Scientist: The target is a cyclic nucleotide-binding domain protein from Burkholderiales.

Target sequence: MIVVDGGKGEILLHQGIHEMEQYFILDGILKRVVTNQQAKEMILRFADERDMETSYAAWRLKTPTPYSIVCVSKARVAKLPLQQWAAFMDKHPKLKHAFEYEVMRLMSEIMAHTITLHLLDAPGRVHRFLRKHPDLYDRMPKKELATYLNISPRP

Starting minibinder: MMEEIIKAFEKEIKKLEKRNPEVAKLTKEFLEEMKEEYKKGGPEGKEAVLFFILFIIYMLAKYGDDPEMIKKLREMFEEVKKEFQ

Backbone model:
Amino acid sequence: MIVVDGGKGEILLHQGIHEMEQYFILDGILKRVVTNQQAKEMILRFADERDMETSYAAWRLKTPTPYSIVCVSKARVAKLPLQQWAAFMDKHPKLKHAFEYEVMRLMSEIMAHTITLHLLDAPGRVHRFLRKHPDLYDRMPKKELATYLNISPRP
Amino acid sequence: MMEEIIKAFEKEIKKLEKRNPEVAKLTKEFLEEMKEEYKKGGPEGKEAVLFFILFIIYMLAKYGDDPEMIKKLREMFEEVKKEFQ
């Protein structure tokens, strides 16, 4: 287990890598990000203190991580190689079940977010974010929120 | 390391004490268990044990208001704790 510090904008995990980690966030805000060949960015989720990040599904499927983990703010995380974490969980079925359920829940939340990009207008997407993440709204740079909510940045 | 993890969670426990004192107490209990496991300095699996405790704290953050989940977390902790010995 290693504790690492990341600066604003620092990439903790690069999209397309096979060396994947489990993260627990001790301080700060991370974003899960996909970039295309034209450097267009999509933010899938944010994570802050007492939250986690992972590429567990990709690791189990033996595919490269489909996203980057990037610091939105200065951040501090505890990290462990997924091979080591998975080997421990394989010895403890209740732990493994609980963790895998959480991975599925995170994926379901990302799906729900993606659906709102198609079904809600911009005010509706902002309102939903405020309802689900009131404390995070005030801490988030407006550019990052605009990207996540797919709204036009403003003059 | 371990000191920085402890400081981060102590900060979070203080925020939590006024909103959910029972979850704050449970988080503090698991943090104390993490401190004890770190002091033992066991060779293999020590890092995974610490990560298991971090996962428990994560679950308390998400499900601290769900008595059924807290019961499951305590049962899971006690089962895995037998491996600490």

Colleague: Every structure and binding outcome here is a computed prediction, not a measurement.

Scientist: The first design changes the binder's E to D at position 12, E to R at 47, M to N at 59 and K to D at 62. The originals touch target E49 and R50, M1, E102 and D51, respectively. Is association disrupted?

Colleague: Yes, predicted association falls sharply, so the start remains our baseline. No reliable pose emerges. An acid at 62 may repel target D51, the lysine's salt-bridge partner, but no mutation is isolated.

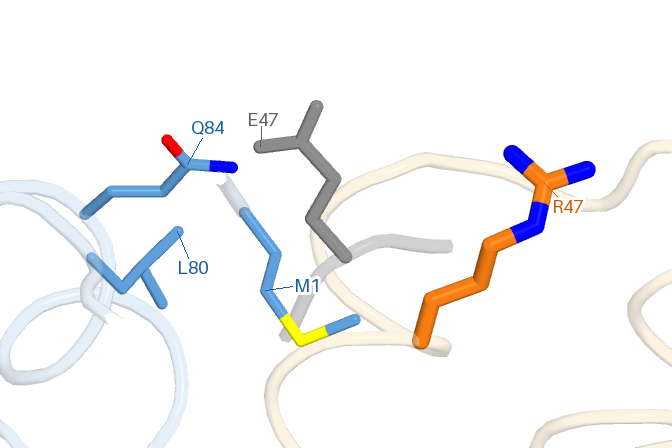
E to R at position 47, overlaid on the earlier pose, with the old side chain gray, the new orange, and target M1, L80 and Q84 blue. The close-ups each come from a single predicted structure, whose polar contacts are dashed; some don't hold up in repeat predictions, and the text doesn't count them.

Scientist: I to T at position 57, which grazes target R50: keep or cut?

Colleague: Keep; predicted binding improves, making this the baseline. Threonine packs against R50, perhaps because a smaller, polar group suits that charged neighbour.

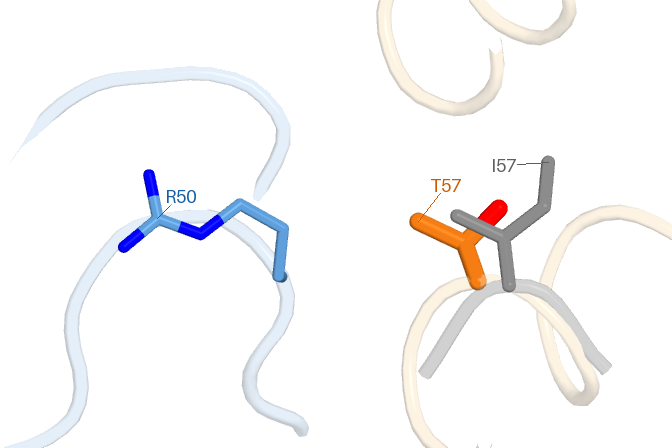
I to T at position 57, with target R50.

Scientist: Does A to P at position 48, in faint contact with target F88, favour binding?

Colleague: It disfavours predicted binding and is dropped. Proline packs against F88, but lacks a backbone NH and probably strains the binder's third helix.

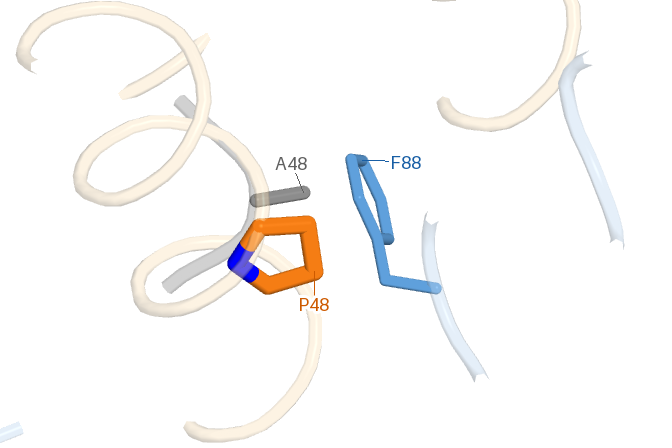
A to P at position 48, with target F88.

Scientist: Would F to P at position 55 outcompete the baseline? The ring sits against target W85, L95, A98 and F99.

Colleague: No, it is expected to lose badly. Proline touches target F24, W85 and L95 but misses A98 and F99, likely sacrificing both hydrophobic packing and helix stability.

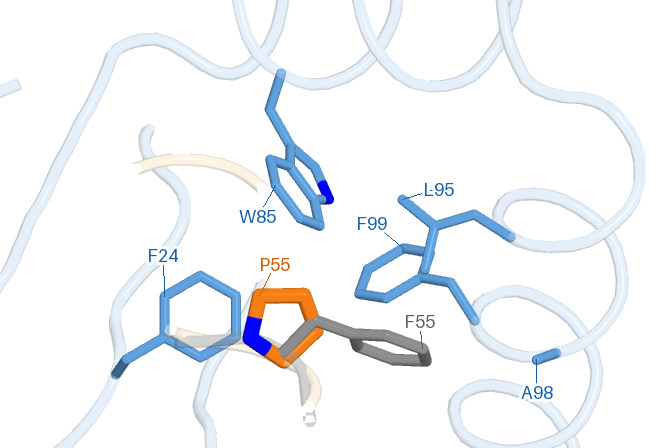
F to P at position 55, with target F24, W85, L95, A98 and F99.

Scientist: With F to Y at position 51, which contacts target M1, L80, W85 and F88, does the binder hold on differently?

Colleague: Not really; the modelled hold is similar, so the baseline stays. Tyrosine retains those contacts and hydrogen-bonds to target Q84, which may only repay the cost of taking its hydroxyl out of water.

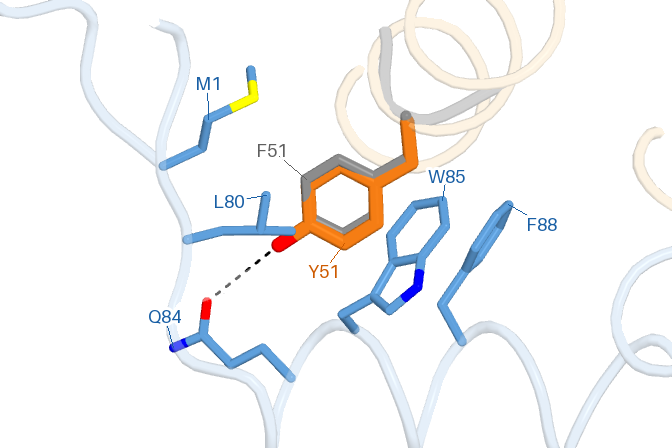
F to Y at position 51, with target M1, L80, Q84, W85 and F88.

Scientist: Take A to Q at position 8, L to I at 50, F to Y at 51 and E to D at 83. Binder A8 grazes target L26, positions 50 and 51 share target M1, and 83 touches target K91 and H92. Upgrade or downgrade?

Colleague: A predicted upgrade, and all four carry forward. Glutamine hydrogen-bonds to target R50 and the L26 backbone, aspartate bonds to H92, and the other two keep their packing. The new bonds may help, but individual credit is uncertain.

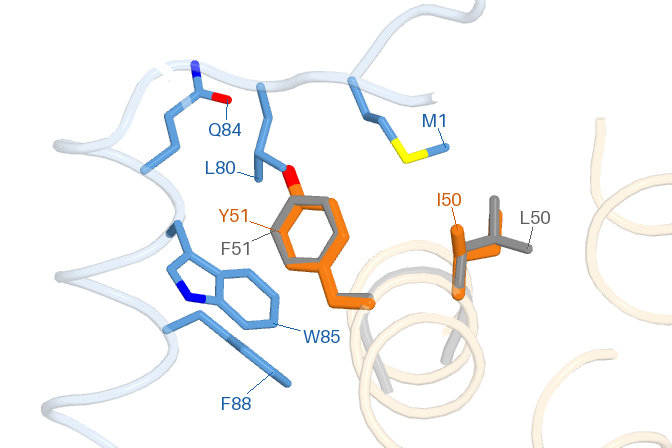
F to Y at position 51 and L to I at 50, with target M1, L80, Q84, W85 and F88.

Scientist: Does R to H at position 74, which has no stable target contact, disrupt association?

Colleague: No, predicted association improves, giving a new baseline. Histidine packs against target L26 and E49 and hydrogen-bonds to the L26 backbone. The binder repositions, losing some first-helix contacts while its second helix meets target K94 and L95. The compact ring may anchor this arrangement.

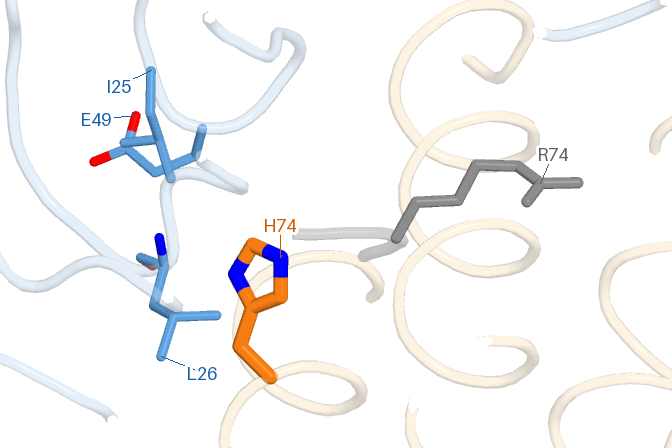
R to H at position 74, with the old binder overlaid on the new pose beside target I25, L26 and E49.

Scientist: What's your call on E to I at position 33, which hydrogen-bonds to target H92?

Colleague: Cut; predicted binding is far worse. Isoleucine finds no lasting partner, and the binder shifts, losing second-helix contacts with target K94 and L95. A polar side chain here may help seat that helix.

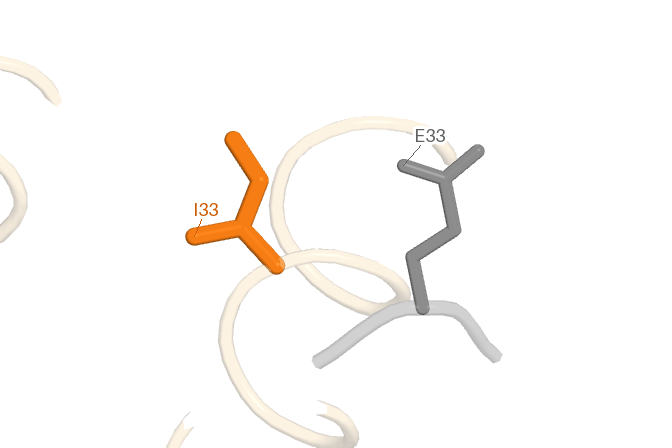
E to I at position 33, with the old binder overlaid on the new pose and no target residue close enough to draw.

Scientist: Does F to L at position 55 favour binding? The ring now touches target F24, W85, L95, A98 and F99.

Colleague: It strongly disfavours modelled binding. Leucine loses F24 and A98, and the pose moves. Since leucine suits helices, this and the proline result suggest the patch needs a broad ring.

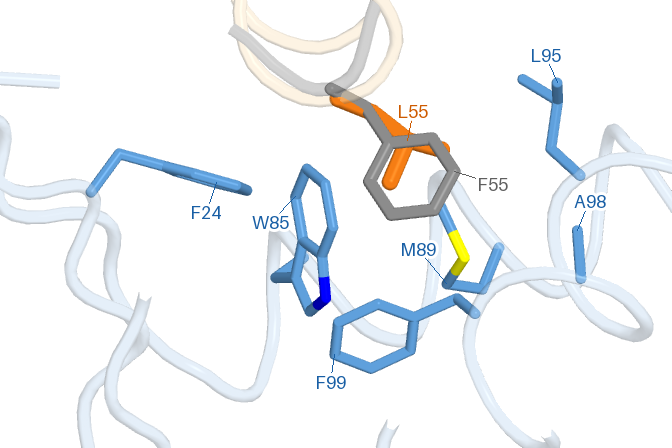
F to L at position 55, with target F24, W85, M89, L95, A98 and F99.

Scientist: Would H to D at position 74, replacing the ring against target L26 and E49, beat the baseline?

Colleague: No, it is predicted to lose heavily. Aspartate scarcely reaches L26 and loses the backbone hydrogen bond; E49 may also repel it.

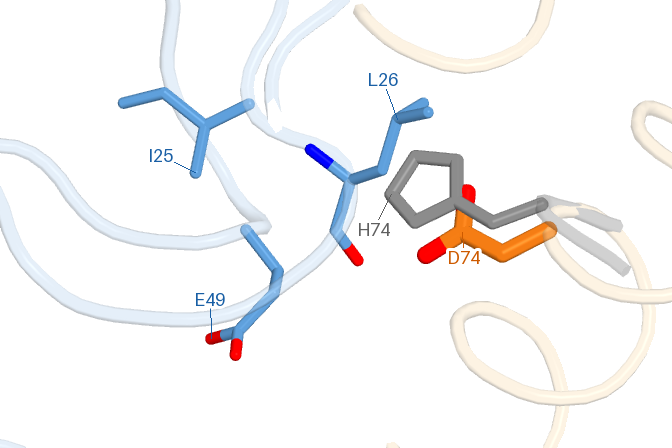
H to D at position 74, with target I25, L26 and E49.

Scientist: Does F to V at position 52, which rests against target F88, H92 and L95, change the hold?

Colleague: Yes, the computed hold weakens. Valine reaches only F88, and the binder shifts, shedding second-helix contacts. Valine may be too short, and its branching suits helices poorly.

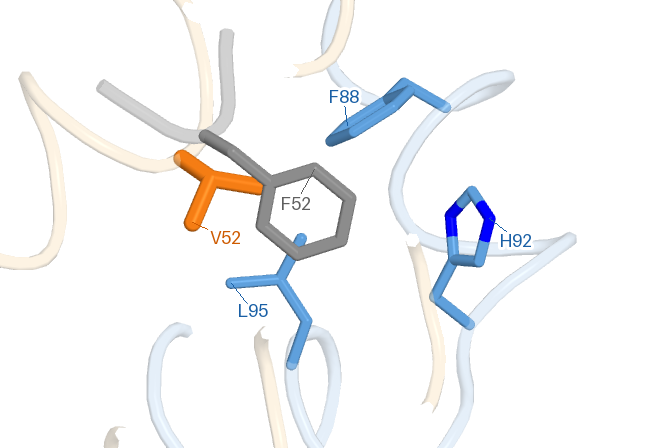
F to V at position 52, with target F88, H92 and L95.

Scientist: Is K to L at position 81, which lies against target M1 and V3, an upgrade or a downgrade?

Colleague: Neither; it is a predicted sideways move, so lysine stays. Leucine touches only M1, suggesting the charge and the V3 contact are dispensable.

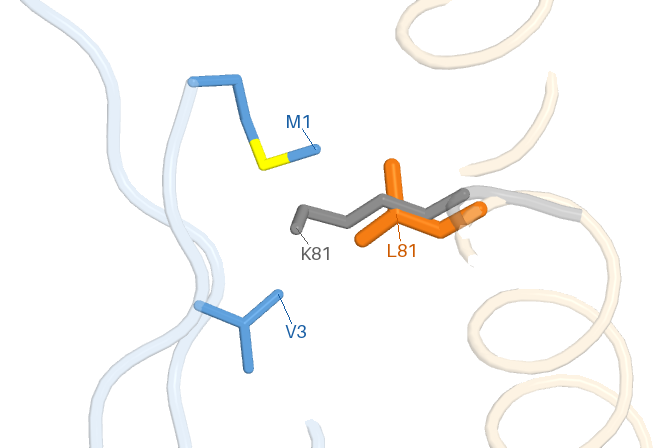
K to L at position 81, with target M1 and V3.

Scientist: Consider F to Y at position 52, Y to H at 58, Y to R at 63 and H to W at 74. On the target, the first touches F88, H92 and L95; the second F24, D51, M52 and E102; the third E102; the fourth L26 and E49. Does association suffer?

Colleague: No, predicted association is about level, and the baseline stands. Tyrosine hydrogen-bonds to target H92, histidine retains the E102 bond, arginine forms a salt bridge with E102, and tryptophan bonds to the target backbone at I25 and E49. Preserving rings and hydrogen bonding may suffice, or gains and losses may cancel.

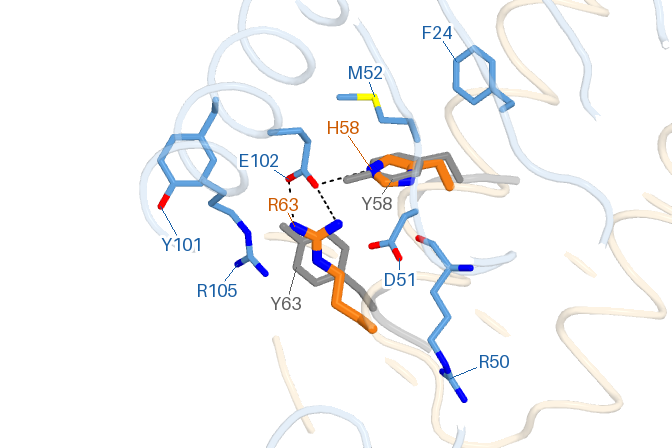
Y to H at position 58 and Y to R at 63, with target residues including F24, R50, E102 and R105.

Scientist: Keep or cut E to K at position 47, I to K at 50, Y to L at 58 and G to A at 64? The first two graze target Q84 and M1, respectively; tyrosine bonds to target E102, and glycine's backbone to target R50.

Colleague: Cut; predicted binding drops steeply, and the pose shifts. Binder K50 touches target M1, while 47 and 64 lack stable contacts. Leucine loses target F24 and E102, a plausible cost, though any of the four could contribute.

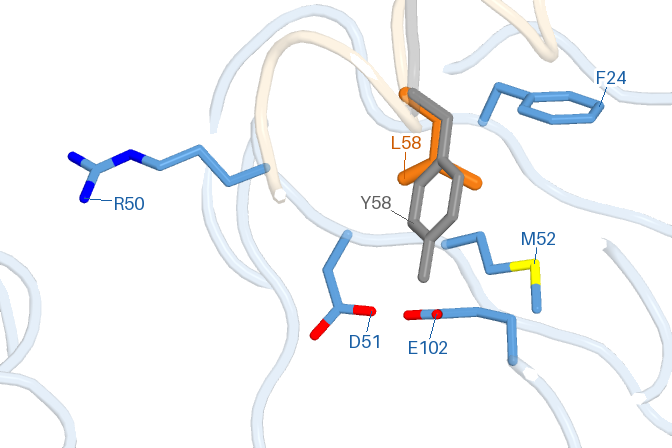
Y to L at position 58, with target F24, R50, D51, M52 and E102.

Scientist: Does E to K at position 29, the salt-bridge partner of target K94, favour or disfavour binding?

Colleague: Neither, in the prediction, so glutamate stays. Two lysines now sit close together; perhaps water screens their charges.

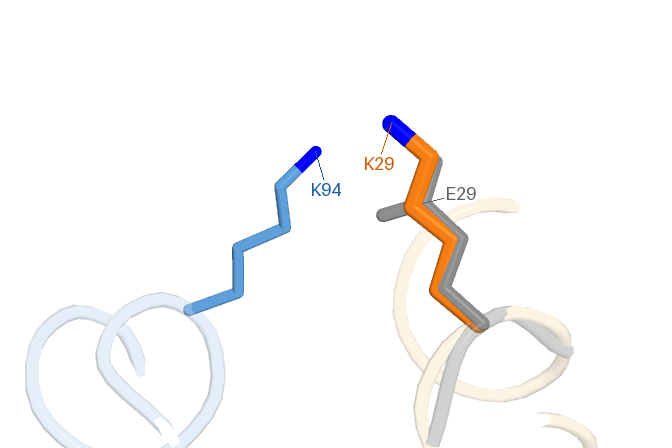
E to K at position 29, with target K94.

Scientist: Would E to Q at position 29, F to Y at 30, E to M at 37 and Y to M at 58 outcompete the baseline? The first three cover target H92, K94, L95 and A98, while 58 spans target F24, D51, M52 and E102.

Colleague: No, it is expected to lose. The pose shifts, the first three disengage, and binder M58 misses E102. Either loss could matter.

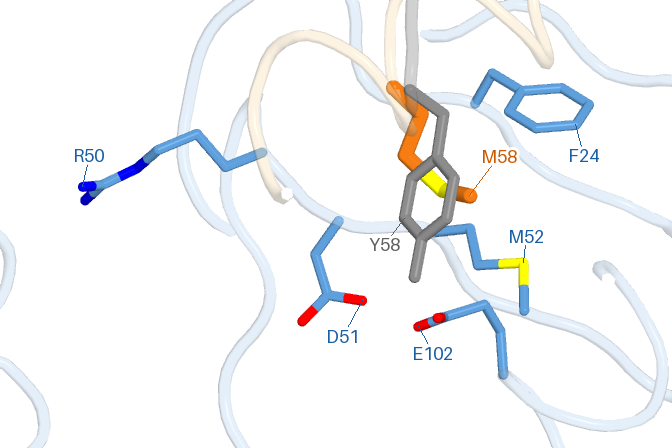
Y to M at position 58, with target F24, R50, D51, M52 and E102.

Scientist: Does the hold change with P to E at position 43, Y to F at 58, H to R at 74 and D to E at 83? Positions 43 and 83 lack stable contacts; 58 bonds to target E102, and 74 to target L26.

Colleague: Yes, the predicted hold is much weaker. Binder E43 stays unengaged and E83 touches target H92. Phenylalanine keeps its packing without the hydrogen bond, arginine disengages, and the pose shifts. Undoing the earlier gain at 74 is a likely, unproven contributor.

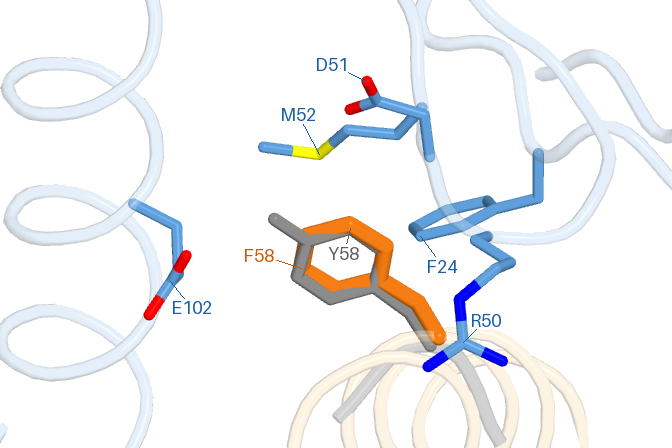
Y to F at position 58, with target F24, R50, D51, M52 and E102.

Scientist: Is D to Y at position 65, in a loop skimming target R50, an upgrade?

Colleague: Predicted binding is flat, so aspartate stays. Tyrosine packs against target R50 and D135, but binder I70 loses R50, possibly offsetting the gain.

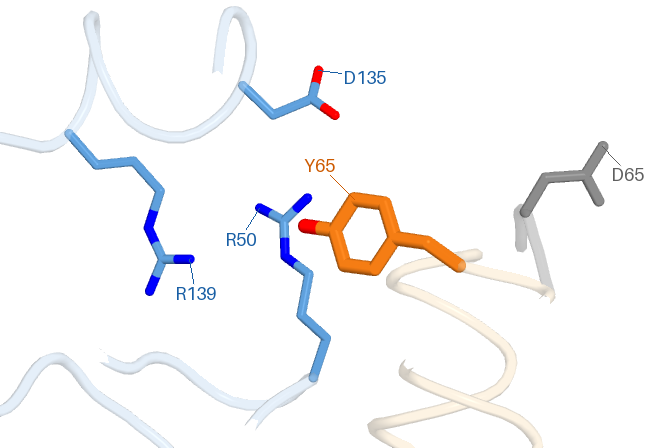
D to Y at position 65, with target R50, D135 and R139.

Scientist: Does F to L at position 52, removing the ring against target F88, H92 and L95, disrupt association?

Colleague: No, predicted association is essentially unaffected, and the baseline stays. Like valine, leucine touches only F88, so those contacts don't explain the difference. Its length or better fit in a helix may preserve the pose.

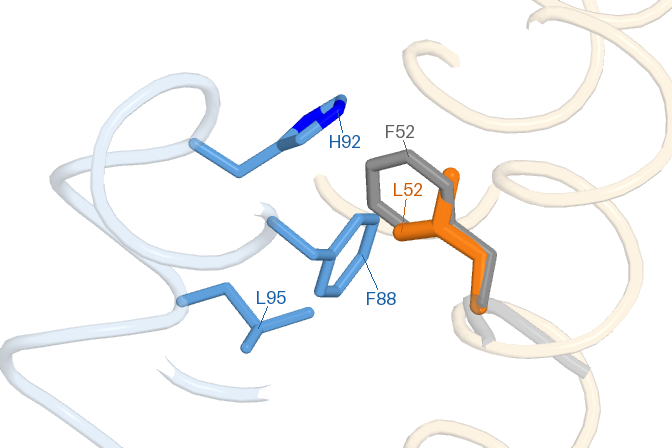
F to L at position 52, with target F88, H92 and L95.

Scientist: Which design is best overall?

Colleague: The one carrying A to Q at position 8, L to I at 50, F to Y at 51, I to T at 57, R to H at 74 and E to D at 83. Its interface is confidently modelled, and its predicted binding is far better than the start's.

Final sequence: MMEEIIKQFEKEIKKLEKRNPEVAKLTKEFLEEMKEEYKKGGPEGKEAVIYFILFITYMLAKYGDDPEMIKKLHEMFEEVKKDFQ

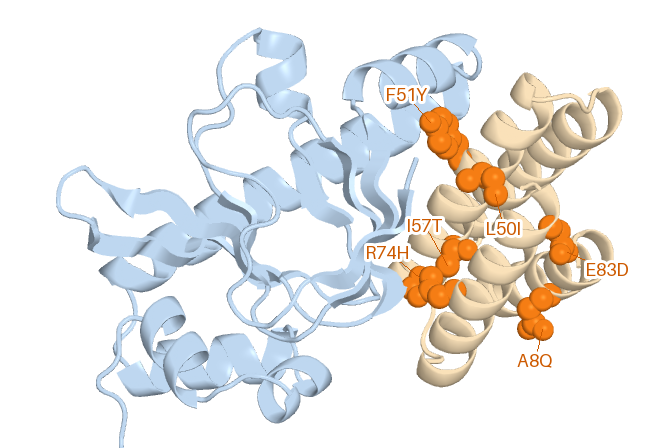
The final complex, with the target pale blue, the binder pale orange and side chains that differ from the start as orange spheres.

Scientist: What does this target want from a binder?

Colleague: The predictions favour a hydrophobic third-helix face, with phenylalanine at 55 against target F24, W85, L95, A98 and F99. Position 51 accepts phenylalanine or tyrosine, and 52 phenylalanine or leucine. At 58, a ring that hydrogen-bonds to target E102 looks preferable, though that evidence comes only from combined mutations.

On the flanks, they favour threonine at 57 near target R50, histidine at 74 against target L26, and glutamate at 33 bonding to target H92. Positions 29, 65 and 81 tolerate the changes tried. The predictions argue against proline at 48 or 55, leucine at 55, valine at 52, isoleucine at 33, and aspartate or arginine at 74.